Bacterioferritin, a bacterial iron-storage protein, offers a binder a chemically mixed site: helices and a neighboring loop, with aliphatic side chains scattered among histidines, serines and acids. A binder has to cover nonpolar surface without stranding polar groups away from water.

Target: MKAKEGVLDILNNVLVSELTAVHQYLLHAALCKHWGYNRLHEHFSHLAQEEVSHSSGLIDHILYLGGAPEIDHLDEVAAGKKVSDLLEADLAFERDDADVLRDGIAHCTKVGDFTTRHRLEEMIVDTEEHIDWFETQLCTIKQVGLERYLAEQIHSEKP

Starting binder: SKRAEGIRQIIRRMKKIIRAEMGDGEGDDYQAVLEAHDEDSDDDDELLAMFAALLAVLQRMLSR

In silico complex, binder last:
Amino acid sequence: MKAKEGVLDILNNVLVSELTAVHQYLLHAALCKHWGYNRLHEHFSHLAQEEVSHSSGLIDHILYLGGAPEIDHLDEVAAGKKVSDLLEADLAFERDDADVLRDGIAHCTKVGDFTTRHRLEEMIVDTEEHIDWFETQLCTIKQVGLERYLAEQIHSEKP
Amino acid sequence: SKRAEGIRQIIRRMKKIIRAEMGDGEGDDYQAVLEAHDEDSDDDDELLAMFAALLAVLQRMLSR
């Protein structure tokens, strides 16, 4: 299959973002585990799993379109000193990713690439769910305070 | 090439992540994958195949 104008560049830009997310969420999962917040550790690990799935799907789709996946660089991985720093950085990252996806969806519509658009639409649904979750965590911290929020993060969710 | 070196660097980062996710006594399949990959290649297609294999390993580890 041959890609339409600009589609491979969009896919590779999204791929860089998704691979960056894998590294960032695994770092944040490790930090939360080190700090003893096992519930947050589990959630960040789940987010990383979703980003790995997105990355694998993007690589396969780039190859399907006859392109070369560009895996030679990542964006800067955010670090932080406390949970609220991580949540704020991750929310900003997800909001930026959503903008890239929206621009990609608009371009795919313009050039008539509907299979790529469909994939990007599935990804933006997940990205919006992530944004909602991060916004909810930060809102909860604002309402109950950081210490009370963190106390609820020590124990894992039951299977 | 500069592109190949960039890919090699990403592969090294992925290997580091996979090693950090390994638990005691569970490493046989994962260790073999890590040791089988020669990131010193200058062939971008070989490096991509190595990265895809490592990404599949990571996906399996996170799904446990």

All structures and outcomes here are computed, so even plausible effects on binding remain predictions. The 64-residue minibinder meets the target through helices 1 and 3. Every replacement is in the binder, and each variant is built on the baseline, the best design up to that point.

## Variant 1

For G6V+I10S+L55S, predicted affinity falls sharply. In the baseline, G6 grazes the target loop, I10 rests against target D72, H73 and L74, and binder L55 meets target V52, S55 and S56. The variant has no reliable placement, perhaps because the serines remove nonpolar bulk from both helices.

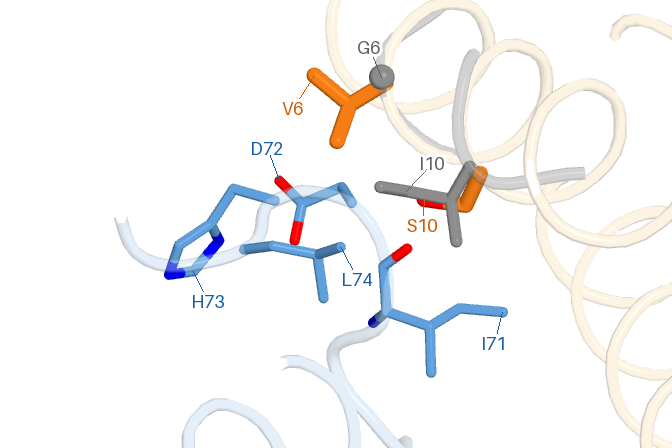
I10S and G6V overlaid on the earlier pose near target I71, D72, H73 and L74, with old side chains gray, new ones orange and target residues blue. Only one of the repeated predictions is pictured each time, with dashes for its possible hydrogen bonds; the discussion ignores those that don't recur across predictions.

## Variant 2

R13Q+L55K+L58M is predicted to be strongly affinity-lowering. R13 normally touches target H23, and L58 covers target L26 and V52. No dependable complex emerges; lysine at 55 may bring charge into a sheltered spot.

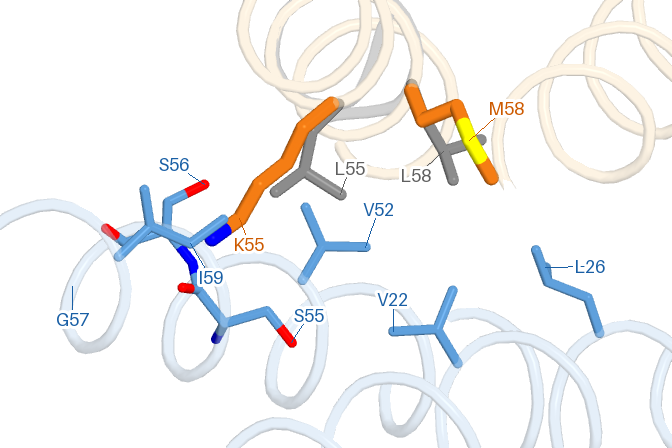
L55K and L58M overlaid on the earlier pose near target L26, V52 and S56.

## Variant 3

Think of F51R as a major downgrade to predicted binding. This helix 3 phenylalanine sits among target L19, I59 and I71, and replacing it alone leaves the pose uncertain. Those hydrocarbon side chains probably cannot compensate for stripping water from arginine.

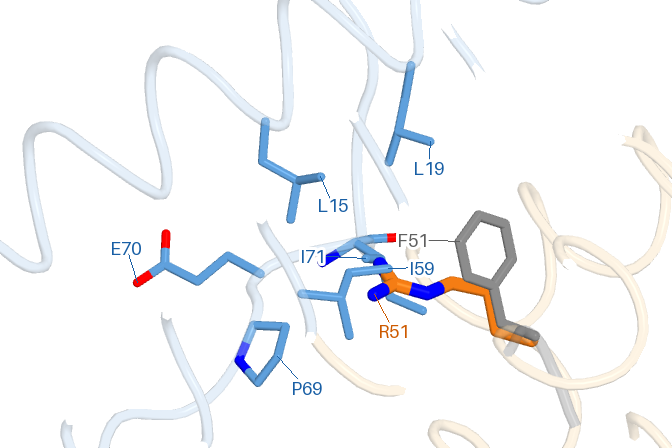
F51R overlaid on the earlier pose near target L19, I59 and I71.

## Variant 4

Modelled binding by R13K+L48K+L58N trails the baseline badly, with no trustworthy pose. R13K keeps its charge, but L48, beside target P69 and I71, and L58 both turn polar, plausibly weakening helix 3's grip.

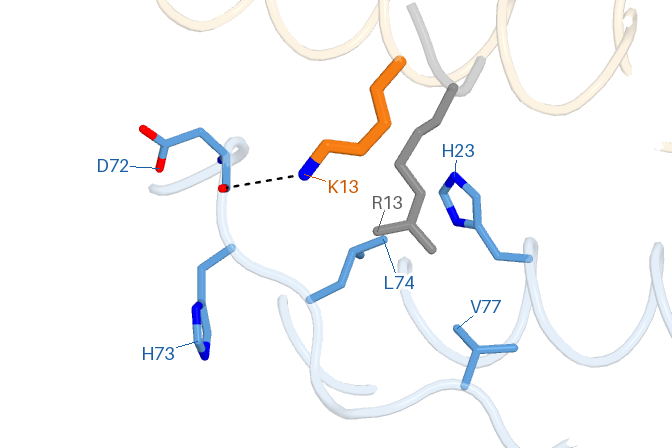
R13K beside target H23 and L74.

## Variant 5

As a result of M14F, predicted affinity increases. The helix 1 methionine only brushes target H23, whereas phenylalanine reaches target L19, V22 and L74. Its ring appears to fill an underused hydrophobic patch, and binder L55 also gains contact with target L19. M14F joins the baseline.

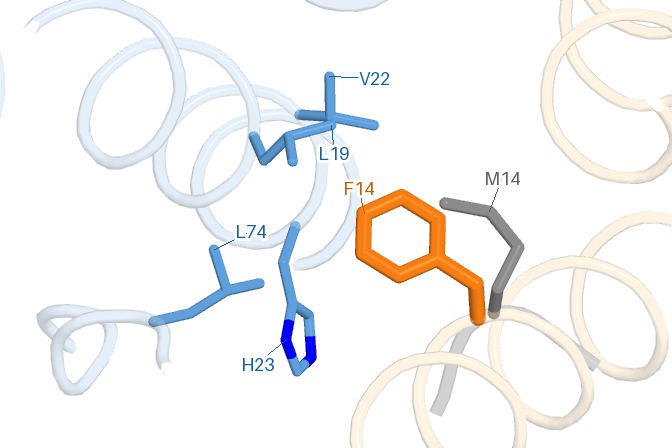
M14F among target L19, V22, H23 and L74.

## Variant 6

For I10N+E21S, computed affinity rises. N10 keeps isoleucine's contact with target H73 and L74 and adds hydrogen bonds to the backbone of target I71 and H73, suggesting that an amide suits this loop. Position 21 skims target L26 before and after. The effects are not separated, and both replacements carry forward.

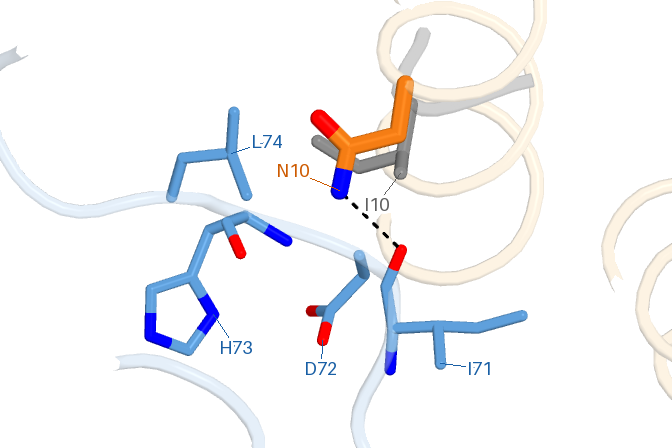
I10N beside target I71, D72, H73 and L74.

## Variant 7

L48F+L58N is classed as severely affinity-lowering in the prediction. Baseline L48 lies against target L63, P69 and I71, but the variant cannot be placed with confidence. Crowding at 48, or an amide facing target L26 and V52, could be responsible.

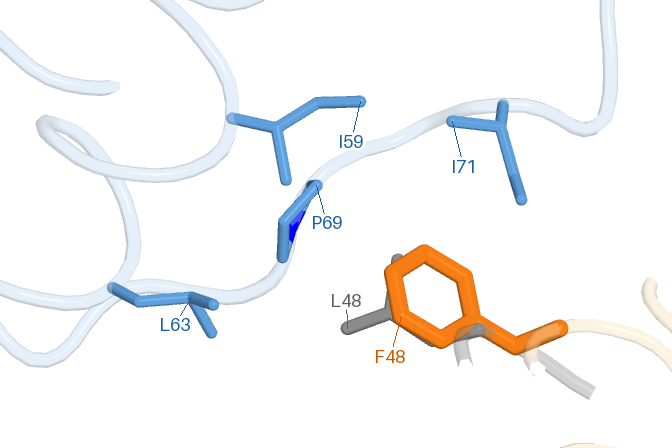
L48F near target I59, L63, P69 and I71.

## Variant 8

Think of A20L+Q31E+A52M as an expected upgrade to binding. None of these positions previously holds a steady contact. Now L20 reaches target A30 and M52 reaches target I59, while E31 on helix 2 remains uninvolved. Binder I17 also picks up target L27. Wider nonpolar coverage is a likely explanation, and all three are kept.

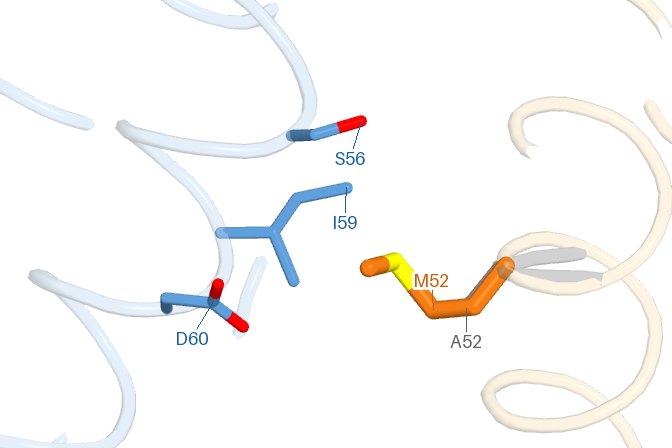
A52M near target S56, I59 and D60.

## Variant 9

Predicted binding by L48I resembles that of the baseline. Isoleucine keeps target P69 and I71 but loses target L63, a contact that seems dispensable. The baseline retains leucine.

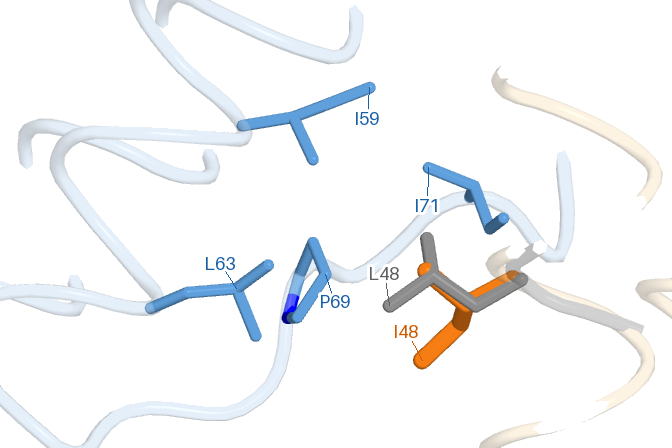
L48I near target L63, P69 and I71.

## Variant 10

With R13Y+F51L+M52K, modelled affinity decreases steeply. Y13 preserves contact with target H23 and L74, and K52 adds a salt bridge to target D60. However, L51 keeps only target I71, and F14 loses target L74. The new ion pair apparently cannot offset the reduced packing.

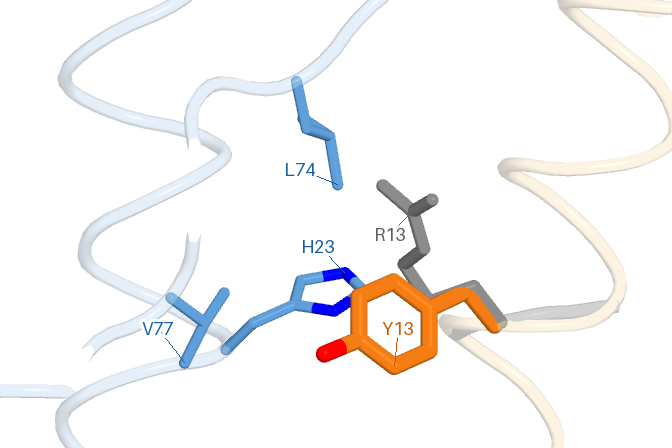
R13Y beside target H23 and L74.

## Variant 11

For R13M+L48K+L58Y, predicted affinity falls far below the baseline. The pose is unresolved, so new contacts cannot be read. Lysine again faces the nonpolar surface around target P69, and tyrosine may be too bulky against target L26 and V52.

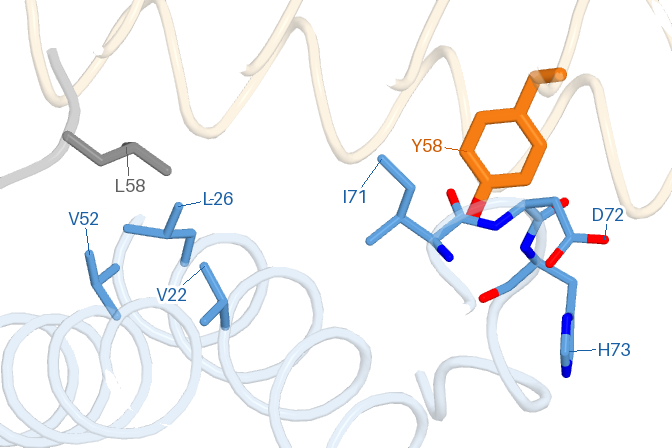
L58Y overlaid on the earlier pose near target V22, L26 and V52.

## Variant 12

I17W+L48Y is computed to be strongly affinity-lowering. W17 retains target H23, L26 and L27, and Y48 trades target L63 for a hydrogen bond to the target P69 backbone. Meanwhile, F14 loses target L19 and L74, and L20 loses target A30. The larger rings may displace helix 1.

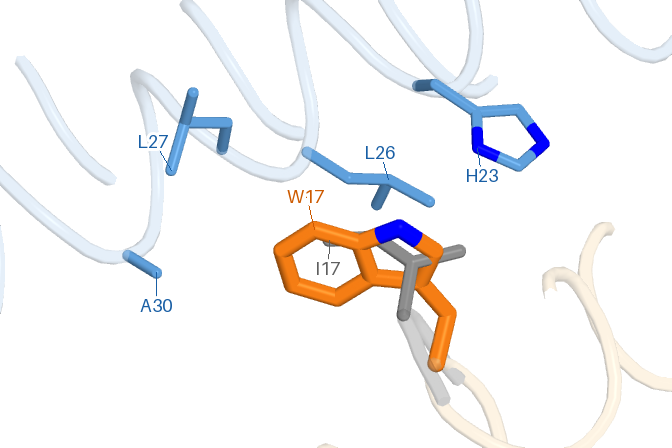
I17W near target H23, L26, L27 and A30.

## Variant 13

Think of R3L+Q59R as neutral for predicted binding. Position 3 swaps a hydrogen bond to the target P69 backbone for contact with target D72. R59 loses glutamine's hydrogen bond to target S53 and only grazes target V52 and S56. Neither bond seems essential, and the baseline stands.

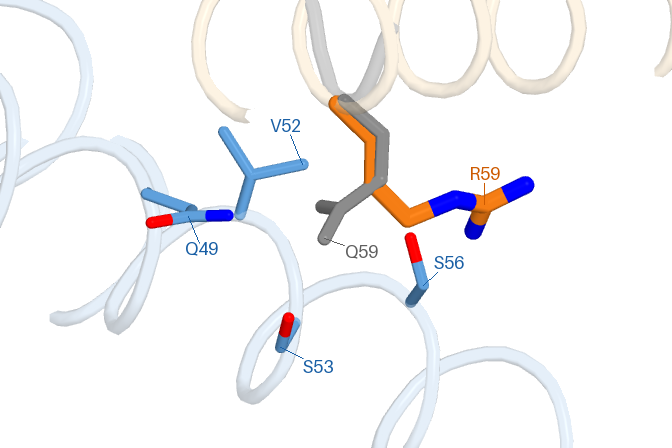
Q59R near target V52, S53 and S56.

## Variant 14

Expected binding by F51D+S63R lags far behind the baseline, and no credible pose is found. Binder S63 normally hydrogen-bonds to target Q49, but charge at 51 could suffice to explain the loss, as with F51R.

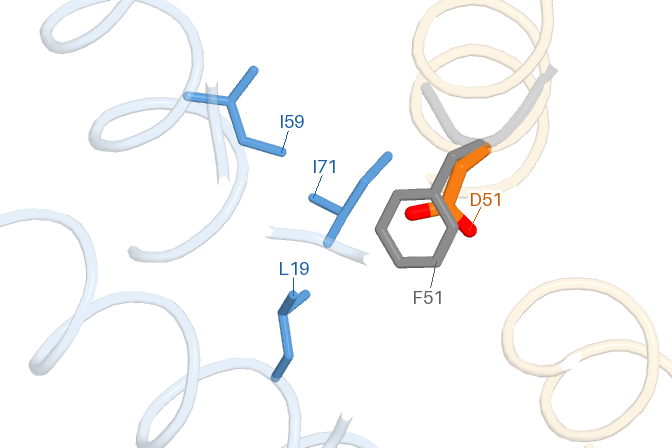
F51D overlaid on the earlier pose near target L19, I59 and I71.

## Variant 15

As a result of R3I+N10S+L48F, predicted affinity decreases. I3 loses the bond to target P69. S10 still hydrogen-bonds to the target I71 backbone but leaves target H73 and L74. F48 gains target I59 while F51 loses it, so the rings may compete for space.

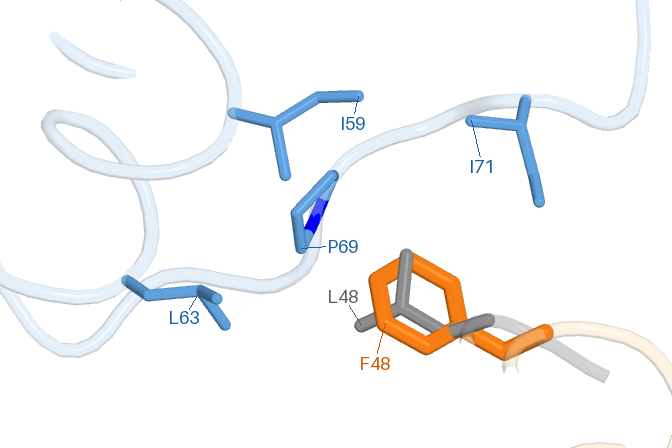
L48F near target I59, P69 and I71.

## Variant 16

For F14M+L62K, computed affinity drops. Methionine gives up the ring's hydrophobic patch for target H23, reversing an earlier predicted gain. K62 keeps target Q49 but loses target L26 and A48, and the neighboring S63 hydrogen bond disappears. Both helices seem to sacrifice useful packing.

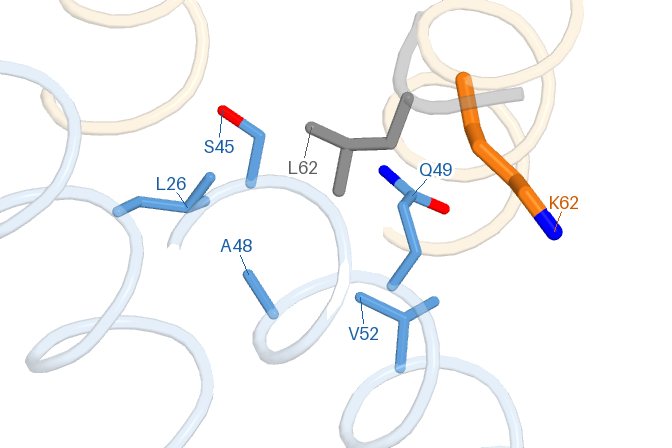
L62K near target L26, A48 and Q49.

## Variant 17

I7V+I17Y+L62F is predicted to be heavily affinity-lowering. V7 still meets target I71 and D72, Y17 keeps isoleucine's partners, and F62 exchanges target A48 for S45. As in the I17W variant, F14 loses target L74 and L20 loses target A30, suggesting that a ring at 17 disturbs its neighbors.

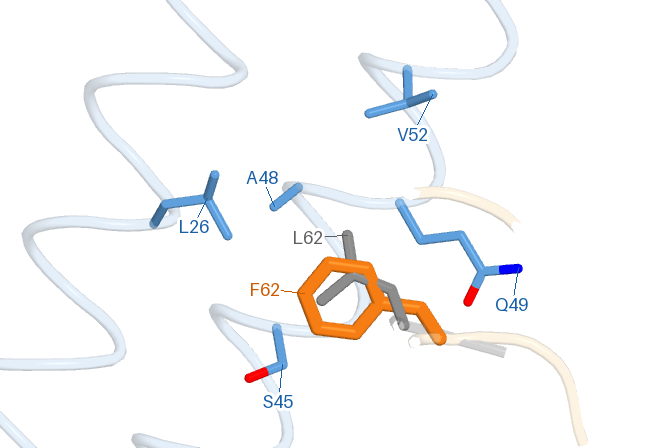
L62F near target L26, S45, A48 and Q49.

## Variant 18

Think of F51Y+L58I as a large downgrade to modelled binding. Y51 keeps target L19 and I71 but loses target I59, I58 keeps leucine's partners, and F14 loses target L74. These modest shifts do not fully explain the drop, though burying a hydroxyl could be costly.

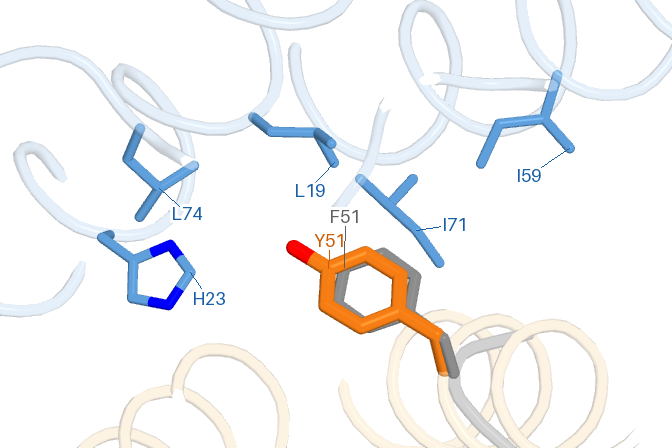
F51Y among target L19, I59 and I71.

## The resulting design

The best design is variant 8, carrying I10N+M14F+A20L+E21S+Q31E+A52M. It is predicted to bind far better than the start, with a confidently modelled interface.

Final binder: SKRAEGIRQNIRRFKKIIRLSMGDGEGDDYEAVLEAHDEDSDDDDELLAMFMALLAVLQRMLSR

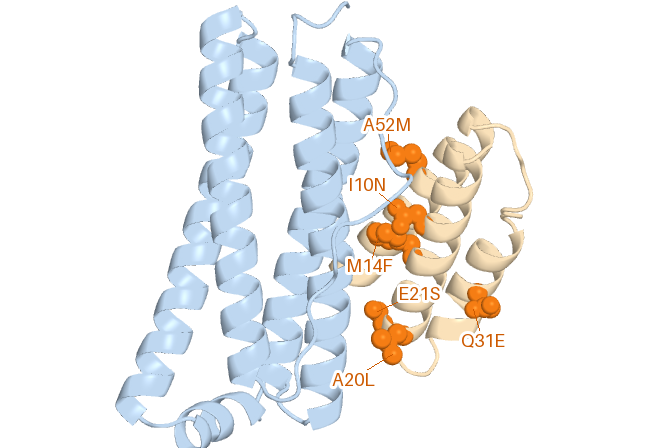
The final complex, with the target pale blue, the binder pale orange and side chains that differ from the start as orange spheres.

## What the target wants

The predictions favor a hydrophobic center with phenylalanine at binder positions 14 and 51, covering target L19, V22, I59, I71 and L74. Both have support from single replacements. Around them, the favored side chains are aliphatic: leucine or isoleucine at 48, isoleucine at 17, and leucine at 58 and 62. Leucine at 20 and methionine at 52 extend the coverage, while asparagine at 10 pairs with the target loop's backbone, although none of these three is tested alone. The hydrogen bonds from binder positions 3 and 59 appear negotiable.

The predictions argue most directly against charge at 51. On evidence from combined replacements, they also disfavor serine or lysine at 55, lysine at 48 or 62, departures from leucine at 58, and aromatic rings at 17 or 48. An added salt bridge or hydrogen bond is not expected to repay lost packing at the center.